# Mutating a nanobody against a single-stranded DNA-binding protein

The target is a single-stranded DNA-binding protein from Burkholderiales.

Target sequence: MLEALATGKLHGTAKTQTGKNGKSFTTCKVRTPMTNGESVFVNVITFDESVGAGLLALGDGDGVALAGTLSVSTWTNRDGVAKPSIDLVASALLTVHHIRKRRQAMEPARDNEHQRLVAEYPDFGGQ

Starting nanobody, numbered sequentially rather than by an antibody scheme: QVQLQESGGGLVQAGGSLRLSCAASGNHFVIISMGWYRQAPGKERELVASIFYDGDTKYADSVKGRFTISRDNAKNTVYLQMNSLKPEDTAVYYCAADIYRFFDDDDDDDGTYDYWGQGTQVTVSS

In silico complex, binder last:
């Protein structure tokens, strides 16, 4: 079992569907940049209602971070070319609120406020 | 391509047990739910048991307490443990899966697809 955190931008919009047991699930695609300058798509499905609602509130191009169980495989397109498939069953979503909260913690970073930020960081070993 | 393969059927005396297996093979999919249906001669196909991705289960009233459905996510396999078998349980048992498929060429084809096994005979003699 491979657990991963994938980050990128929402490609299009998320969709919700109802399974045969009456429970809903939500799907989307995330464009993830790679270090070689190329992008890959991560196919996302979630059975968690909170994650699904969070994805549905986002629009095309919005930043996302998703955690879950990752599967990597290959598929063959109609031209016979093997392509990678990256599929994620998501169990957690980091939202724009999480990014905004991180930005707010950095906005009062004046030079005379540097000591407050350092005091929050020196405790890395005190987990 | 997703394929479903059943195994474990056969002949058993009333009161006996059998364990059916259904393995899903292929790439690029997520199993939303899997289950077992059965069809006796002259009757319509009926749901026996199903299991959803989160482990939620459903059973036909006629098998509650006797049959147990379970899944092994690492193997993409679903099991039906059938205990206290009765002659009326005689049927062809079909595995079915509700599977979400992703397509990379154009995402309009992404969606839920139903897959069925070829069936396995269960015969319970009195």
């Amino acid at each position: 079992m491979l657990e991963a955190l994938a980050t990128g931008k929402l490609h299009g919009t998320a969709k919700t569907q109802t399974g045969k047991n009456g429970k809903s699930f939500t799907t989307c695609k995330v464009r993830t940049p790679m270090t070689n300058g190329e992008s890959v798509f991560v196919n996302v499905i979630t059975f968690d209602e909170s994650v699904g609602a969070g994805l549905l509130a986002l629009g095309d191009g919005d930043g996302v971070a998703l955690a879950g169980t990752l599967s990597v495989s290959t598929w063959t397109n109609r031209d016979g070319v093997a392509k990678p498939s990256i599929d994620l069953v998501a169990s957690a979503l980091l939202t724009v609120h999480h990014i905004r909260k991180r930005r707010q913690a950095m906005e009062p970073a004046r030079d005379n406020e540097h000591q407050r930020l350092v005091a929050e960081y020196p405790d890395f070993g005190g987990q | 391509q997703v394929q479903l393969q059943e195994s474990g059927g056969g002949l058993v005396q009333a009161g006996g047990s059998l364990r059916l297996s259904c393995a899903a093979s292929g790439n690029h999919f997520v199993i939303i739910s899997m289950g077992w249906y059965r069809q006796a001669p002259g009757k319509e196909r009926e749901l026996v048991a199903s299991i959803f991705y989160d482990g939620d289960t459903k059973y036909a009233d006629s098998v509650k307490g006797r049959f147990t459905i379970s899944r092994d996510n690492a193997k993409n396999t679903v099991y039906l443990q059938m205990n206290s078998l009765k002659p009326e349980d005689t049927a062809v048992y079909y595995c079915a899966a509700d599977i979400y498929r992703f397509f990379d060429d154009d995402d309009d084809d992404d969606g839920t697809y139903d897959y069925w096994g070829q069936g396995t005979q269960v015969t319970v003699s009195s």

Every structure and binding outcome here is computed, and nothing has been measured.

## Step 1: M34F/D104G

The binder's Met34, in CDR1, has no steady target contact, while Asp104, in CDR3, rests on target Trp75 and hydrogen-bonds to it. What's the binding verdict on M34F/D104G?

Favorable: predicted binding is stronger, and this design becomes the baseline. Phe34 also lacks a steady contact, and Gly104 only grazes target Lys29 and Trp75. Binder Lys58 gains a hydrogen bond to the backbone of target Asn21, and binder Thr112 meets target Phe25, though binder Asp105 loses its salt bridge to target Arg78. Better internal packing or a freer, less acidic loop may help, but neither mutation can be credited alone.

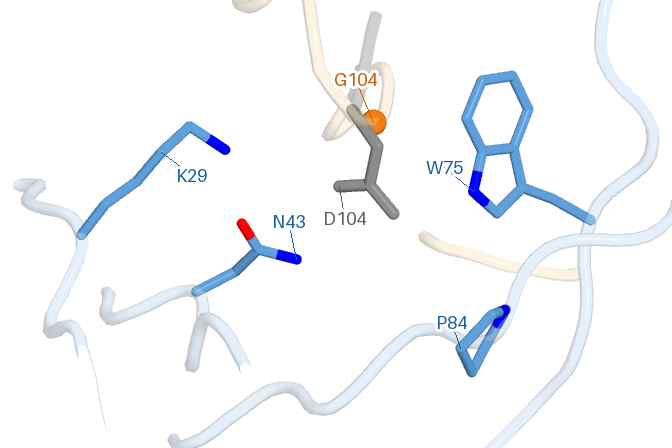
D104G, with the old side chain gray, the new residue orange, and target Lys29, Asn43, Trp75 and Pro84 blue. In every panel, a dashed line is a polar contact in that particular model; the description keeps to bonds found in a majority of the models.

## Step 2: V30F/D107E

Binder Val30, in CDR1, sits against target Ile45, Phe47 and Val89, and Asp107, in CDR3, skims target Lys15 and Lys29. Would V30F/D107E make the binder better?

Probably not; the prediction is worse, so the baseline stays. Phe30 trades target Phe47 for Asp87, Glu107 brushes target Lys29, and binder His28 stops packing against target Ser85. The ring may be too bulky for the patch that valine fits, though this pair alone cannot establish that.

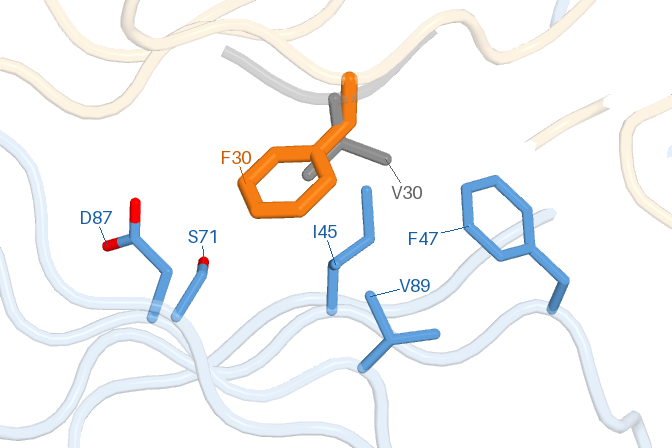
V30F beside target Ile45, Phe47, Asp87 and Val89.

## Step 3: N27D/D109I

Binder Asn27, in CDR1, lightly touches target Ser73 and Thr74, while Asp109, in CDR3, has no regular partner. With N27D/D109I, would the binder hold the target more firmly?

No, it is expected to hold about as firmly, and neither mutation is kept. Asp27 just reaches target Thr74, and Ile109 finds no partner. Both positions seem too peripheral for these changes in charge to matter much.

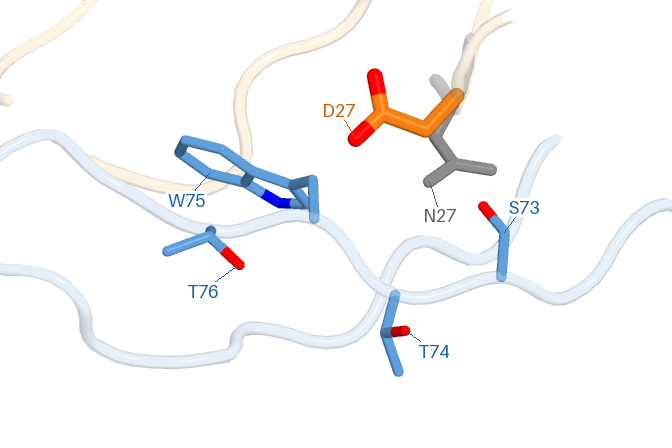
N27D near target Ser73, Thr74, Trp75 and Thr76.

## Step 4: F103S

Phe103, in the binder's CDR3, makes no lasting contact with the target. What's the verdict on F103S?

Indifferent: predicted binding shows no real change, and Phe103 stays. Ser103 grazes target Lys29, and binder Asp106 settles against target Phe41. Removing the ring probably costs little because it buries little of the target in this pose.

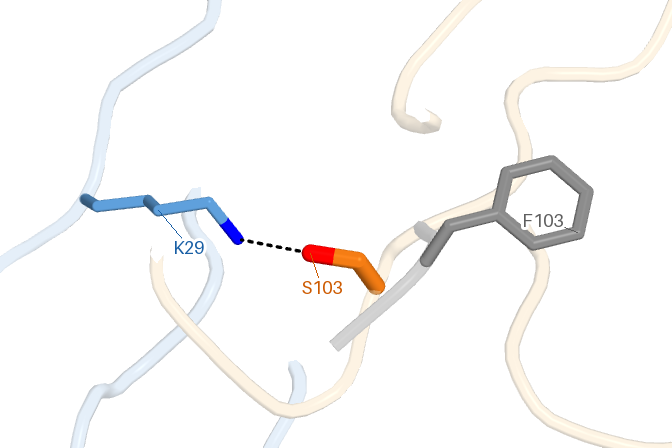
F103S with target Lys29.

## Step 5: D107E

Binder Asp107 has only glancing contacts with target Lys15 and Lys29. Would D107E alone improve the binder?

Probably not; the prediction looks unchanged, and the baseline stands. Glu107 has no steady contact, so lengthening the acid yields no salt bridge. This points to V30F as the likelier cause of the loss in step 2.

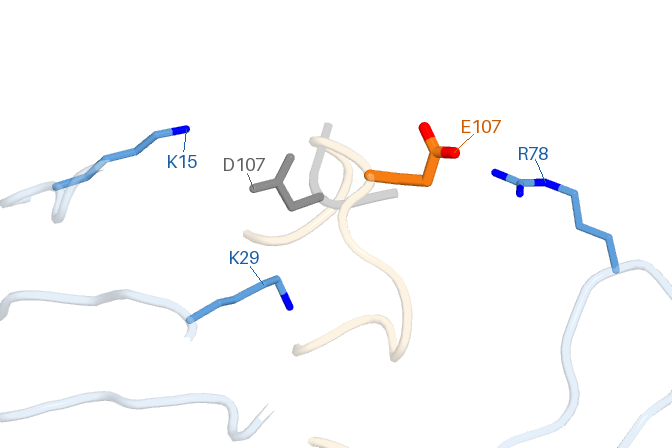
D107E with target Lys15, Lys29 and Arg78.

## Step 6: G104S

Binder Gly104 lies just within reach of target Lys29 and Trp75. Would G104S give a firmer hold?

No, the modelled hold is about the same, so glycine remains. Ser104 leans on target Trp75, and its backbone hydrogen-bonds to target Lys29. The added contacts bring no clear benefit, perhaps because an exposed hydrogen bond largely replaces one to water.

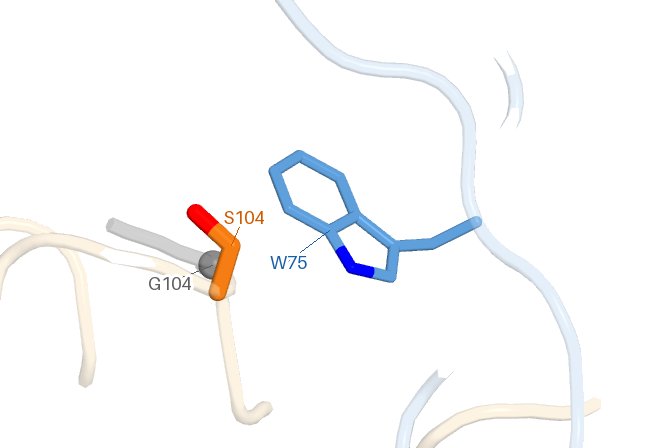
G104S beside target Trp75.

## Step 7: I32F/F102R

Binder Ile32, in CDR1, packs against target Phe25 and Phe47, and Phe102, in CDR3, covers target Asn43, Ile45 and Asp87. How does binding fare with I32F/F102R?

Very unfavorably: predicted binding is far weaker, and the pair is dropped. The variant has no reliable placement on the target, so its contacts cannot be read. Phe32 may crowd the target's rings, and Arg102 may put a charge against nonpolar target Ile45. Either or both could be responsible.

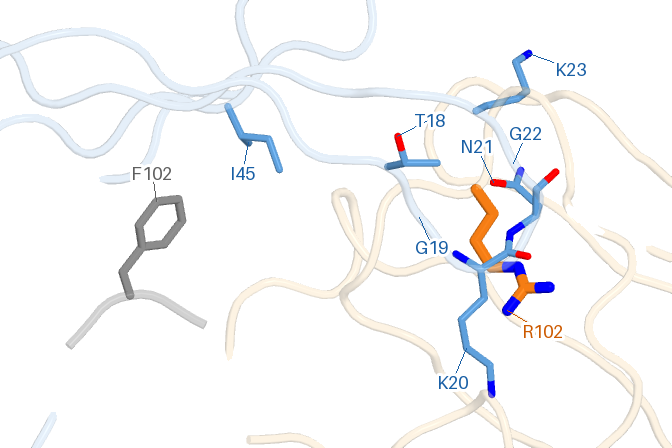
F102R, with the variant laid onto the earlier design's pose, and target Thr18 through Lys23 and Ile45.

## Step 8: I32L

Binder Ile32 presents a branched, nonpolar side chain to target Phe25 and Phe47. Would its isomer, through I32L, make a better binder?

Probably not; the computed result is much the same, and Ile32 is retained. Leu32 touches both rings, although binder Val30 loses contact with target Val89. Matching size and hydrophobicity appear sufficient on this baseline.

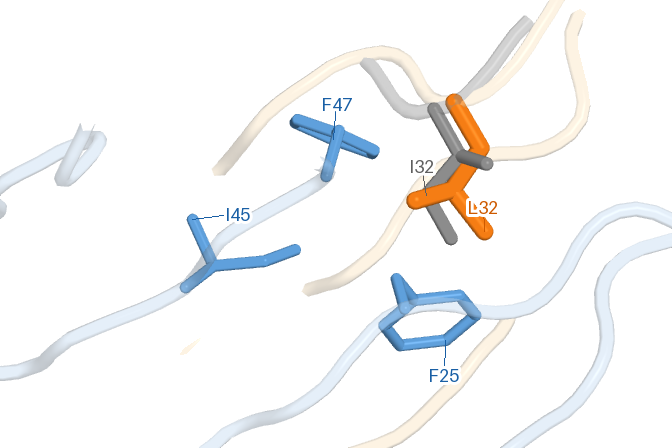
I32L beside target Phe25, Ile45 and Phe47.

## Step 9: H28W/F52L

Binder His28, in CDR1, lies against target Trp75 and Ser85 and hydrogen-bonds to the serine. Phe52, in CDR2, contacts target Asn21, Lys23 and Phe47. Would H28W/F52L tighten the binder's grip?

No, the predicted grip is looser, and the baseline is unchanged. Trp28 keeps the packing and adds target Thr74, bonding to its backbone instead of to Ser85. Leu52 no longer reaches target Phe47. Losing that aromatic contact is a plausible cost, but the two mutations cannot be separated.

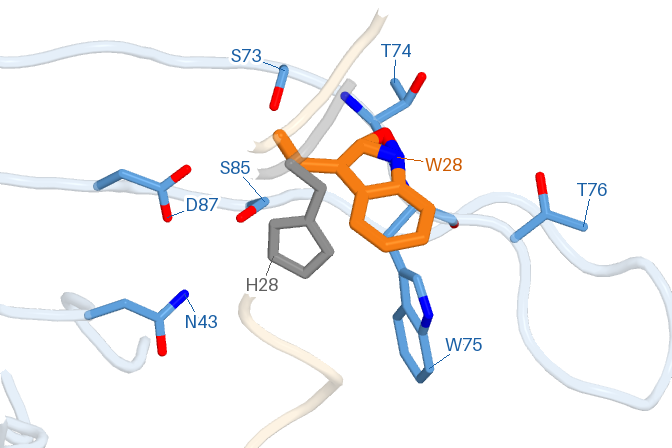
H28W among target Ser73, Thr74, Trp75, Ser85 and Asp87.

## Step 10: Y53E/Y100E

Binder Tyr53, in CDR2, rests on target Phe47 and Val89, and Tyr100, in CDR3, on target Phe25, Thr27 and Ile45. What's the binding verdict on Y53E/Y100E?

Strongly unfavorable: computed binding is much weaker, and both tyrosines stay. Glu53 loses target Val89, Glu100 loses target Phe25, and binder His28 lets go of target Ser85. Carboxylates are costly to strip of water, so they probably make poor substitutes for rings on this largely nonpolar surface. Each mutation's share is unknown.

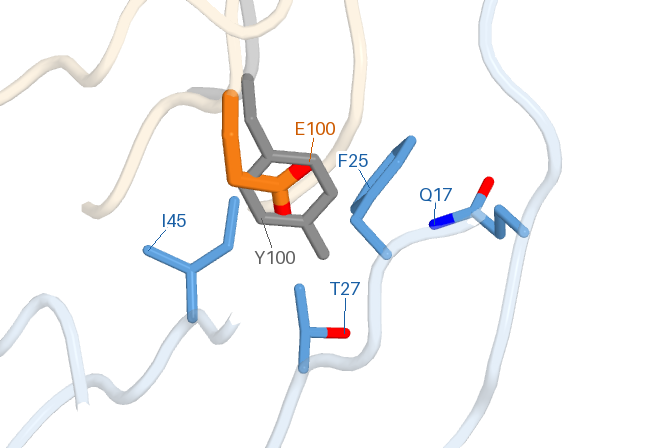
Y100E with target Gln17, Phe25, Thr27 and Ile45.

## Step 11: V30F/F52Y

Binder Val30 touches target Ile45, Phe47 and Val89, while binder Phe52 touches target Asn21, Lys23 and Phe47. Would V30F/F52Y be an improvement?

Probably not; it is predicted to be worse and is set aside. Tyr52 keeps its neighbors and adds a hydrogen bond to the backbone of target Lys23, but Phe30 again loses target Phe47. Despite new bonds elsewhere, binder Lys58 and Asp98 lose theirs to the target backbone at Asn21 and Lys20. As in step 2, bulk at position 30 is the main suspect.

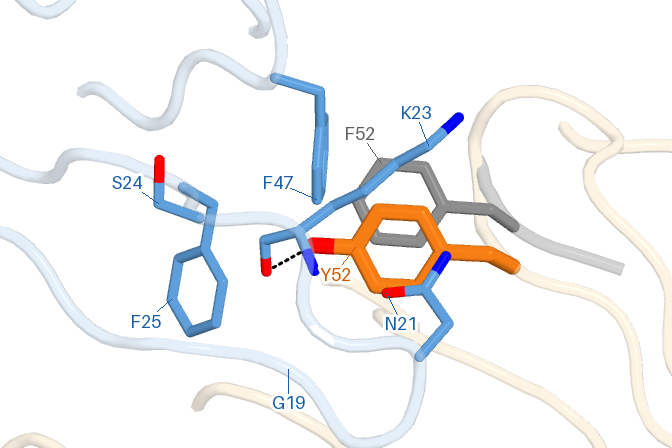
F52Y beside target Asn21, Lys23, Phe25 and Phe47.

## Step 12: D107Y

Binder Asp107 still only brushes target Lys15 and Lys29. With D107Y, would the binder hold on more firmly?

Yes, it is predicted to hold more firmly, and D107Y joins the baseline. The pose shifts, and Tyr107 packs against target Gln17, Lys20 and Phe25 while its backbone hydrogen-bonds to Gln17. Binder His28 switches its hydrogen bond from target Ser85 to Ser73, binder Ser33 meets target Asn21, and binder Phe103 reaches target Trp75. The tyrosine ring likely offers a broad packing surface that neither aspartate nor glutamate supplies.

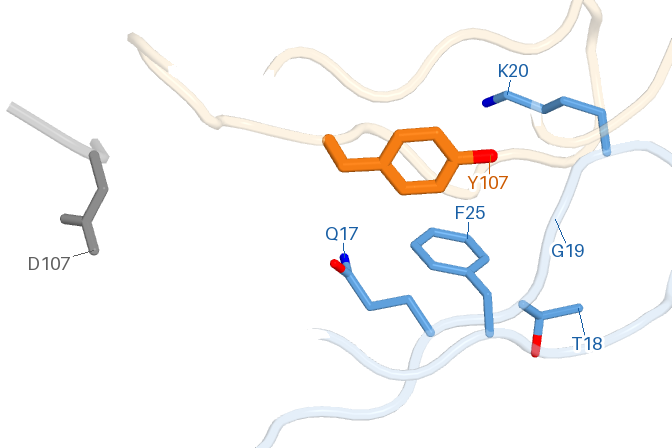
D107Y, with the old binder laid onto the new pose, near target Gln17, Lys20 and Phe25.

## Step 13: I32L

In the shifted pose, binder Ile32 still lies against target Phe25 and Phe47. What's the verdict on I32L here?

Unfavorable: predicted binding weakens, so isoleucine stays. Leu32 keeps both partners, but binder Asp110 loses a salt bridge to target Lys20. The local contacts do not explain the difference from step 8. The new pose may be more sensitive to side-chain shape, so a mutation tolerated on one baseline need not be tolerated on another.

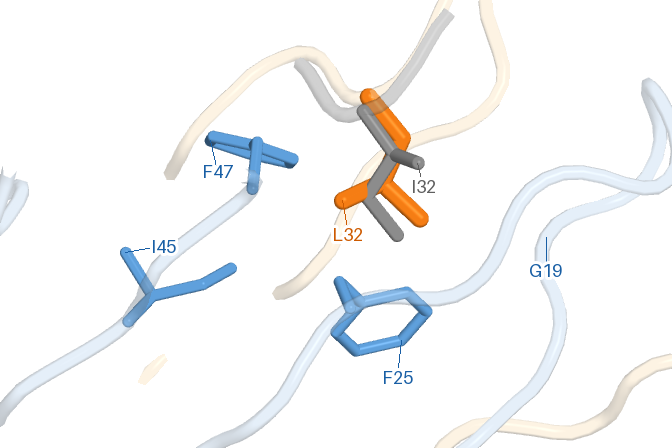
I32L with target Gly19, Phe25, Ile45 and Phe47.

## Step 14: D106P

Asp106, next to Tyr107 in the binder's CDR3, has no consistent target contact. Would D106P make the binder better?

Probably not; the model looks worse, and the mutation is discarded. Pro106 rests on target Trp75, but binder Phe103 leaves that ring, Tyr107 stops packing against target Gln17, and binder Ser33 loses target Asn21. Proline restricts the backbone and may bend the loop away from the shape its neighbors need.

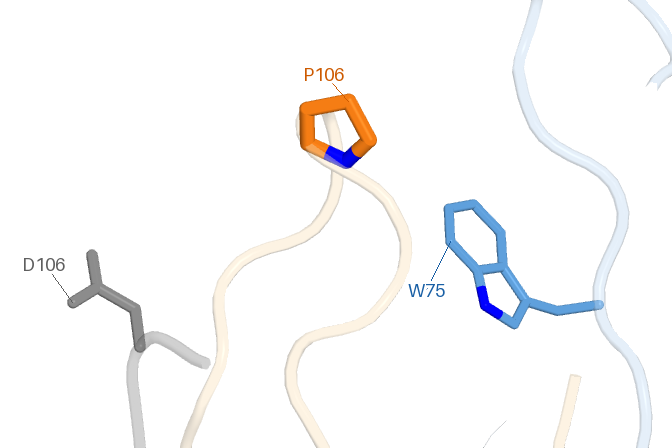
D106P, with the old binder laid onto the new pose, beside target Trp75.

## Step 15: F103S

Binder Phe103 now lies against target Trp75 and Ser85. Would F103S strengthen the hold on this baseline?

No, the expected hold is about as firm as before, and Phe103 is kept. Ser103 has no steady contact, while binder His28 gains hydrogen bonds to target Ser85 and Asp87 and loses its bond to the backbone of target Thr74. That rearrangement may compensate, or the ring may simply contribute little.

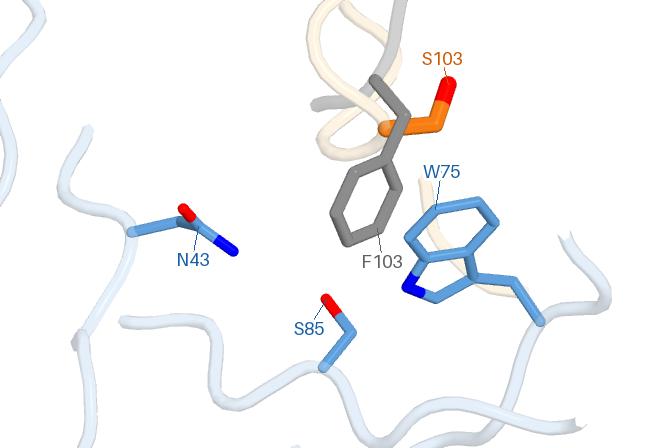
F103S near target Asn43, Trp75 and Ser85.

## Step 16: Y53F

Binder Tyr53 sits on target Phe47 and Val89. What's the binding verdict on Y53F, which removes only its hydroxyl?

Indifferent: no real change is predicted, and the baseline keeps tyrosine. Phe53 has the same partners, suggesting that the ring does the work here and the hydroxyl is dispensable.

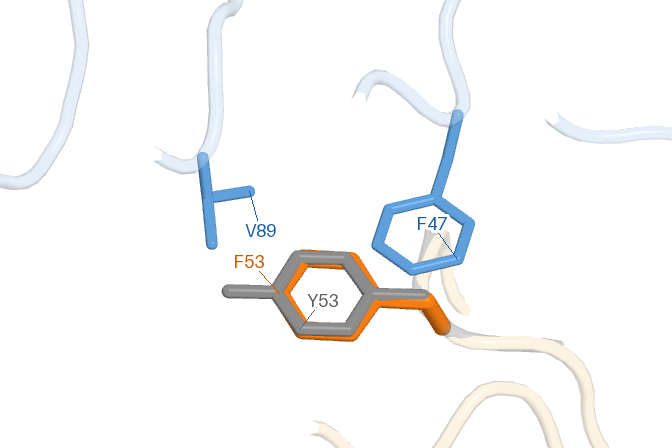
Y53F beside target Phe47 and Val89.

## Step 17: S33L/D106P

Binder Ser33, in CDR1, contacts target Asn21, while binder Asp106 has no steady partner. Would S33L/D106P improve the design?

Probably not; the prediction is worse, and neither mutation is carried forward. Leu33 still touches target Asn21, and Pro106 makes no lasting contact. The pose shifts, and binder Tyr107 loses its packing against target Gln17 and Phe25. Since D106P is unfavorable alone, leucine's part is uncertain.

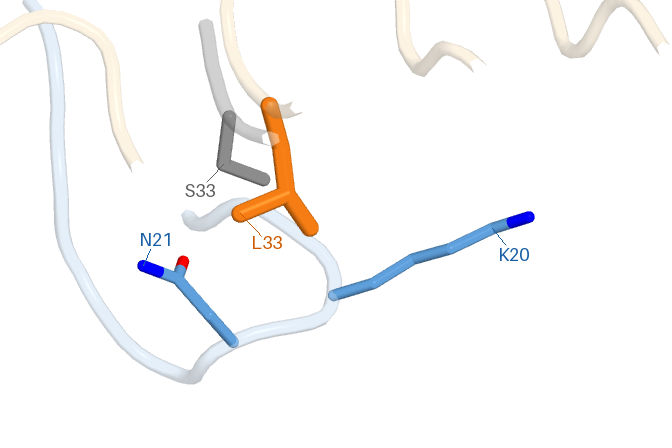
S33L beside target Lys20 and Asn21.

## Step 18: S33L/D114V

Binder Ser33 rests against target Asn21, and Asp114, in CDR3, grazes target Lys20. With S33L/D114V, would the binder hold the target more firmly?

No, it is predicted to hold less firmly, and the baseline stands. Both new residues keep the old contacts, but the pose shifts. Binder His28 loses its hydrogen bonds to target Ser73 and Thr74, and binder Tyr107 no longer packs against target Gln17. Both S33L variants move, so the larger side chain may push the binder aside, although S33L is never tested alone.

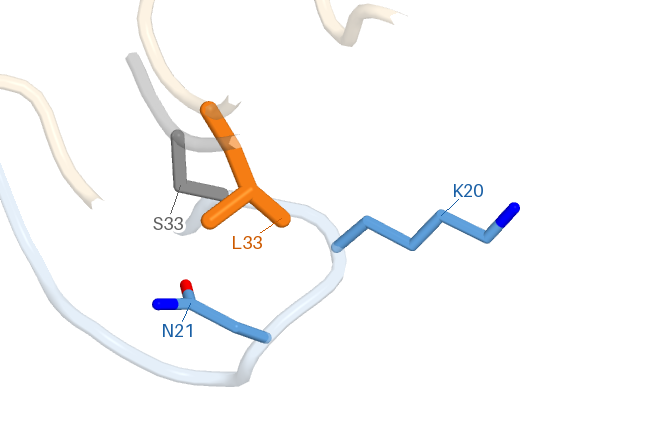
S33L with target Lys20 and Asn21.

## What the predictions favor

The best design is the baseline from step 12, carrying M34F/D104G/D107Y. It is predicted to bind far better than the starting nanobody, and its interface is modelled with confidence.

Final sequence: QVQLQESGGGLVQAGGSLRLSCAASGNHFVIISFGWYRQAPGKERELVASIFYDGDTKYADSVKGRFTISRDNAKNTVYLQMNSLKPEDTAVYYCAADIYRFFGDDYDDDGTYDYWGQGTQVTVSS

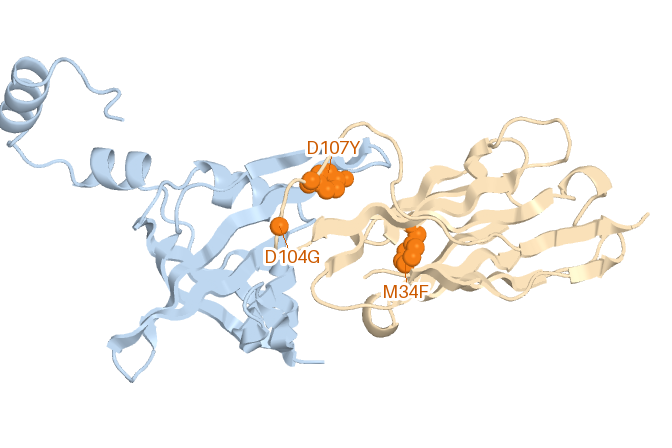
The whole final complex, with the target pale blue, the binder pale orange, and side chains that differ from the start as orange spheres.

The predictions favor well-fitted nonpolar side chains over target Phe25, Ile45, Phe47 and Val89. The binder supplies compact Val30 and Ile32, along with rings at 52, 53, 100 and 102, and either tyrosine or phenylalanine serves at 53. Tyrosine at 107, the only mutation shown to help by itself, extends the packing to target Gln17 and Lys20.

Polar contacts border this patch. Binder Asp54 and Asp56 pair with target Lys23, binder Asp98 and Asp110 engage target Lys20, and binder Lys58 bonds to the backbone of target Asn21, though none of these is tested by mutation. Binder His28 bonds to target Ser73 and Thr74. Phe34 and Gly104 are favored as a pair in the binder, and serine is tolerated at 103 and, on the earlier baseline, at 104.

The predictions disfavor proline at binder position 106 and, once Tyr107 is present, leucine at 32. Paired mutations suggest, less certainly, avoiding extra bulk at 28, 30, 32 and 33, loss of the ring at 52, and charged replacements for the rings at 53, 100 and 102.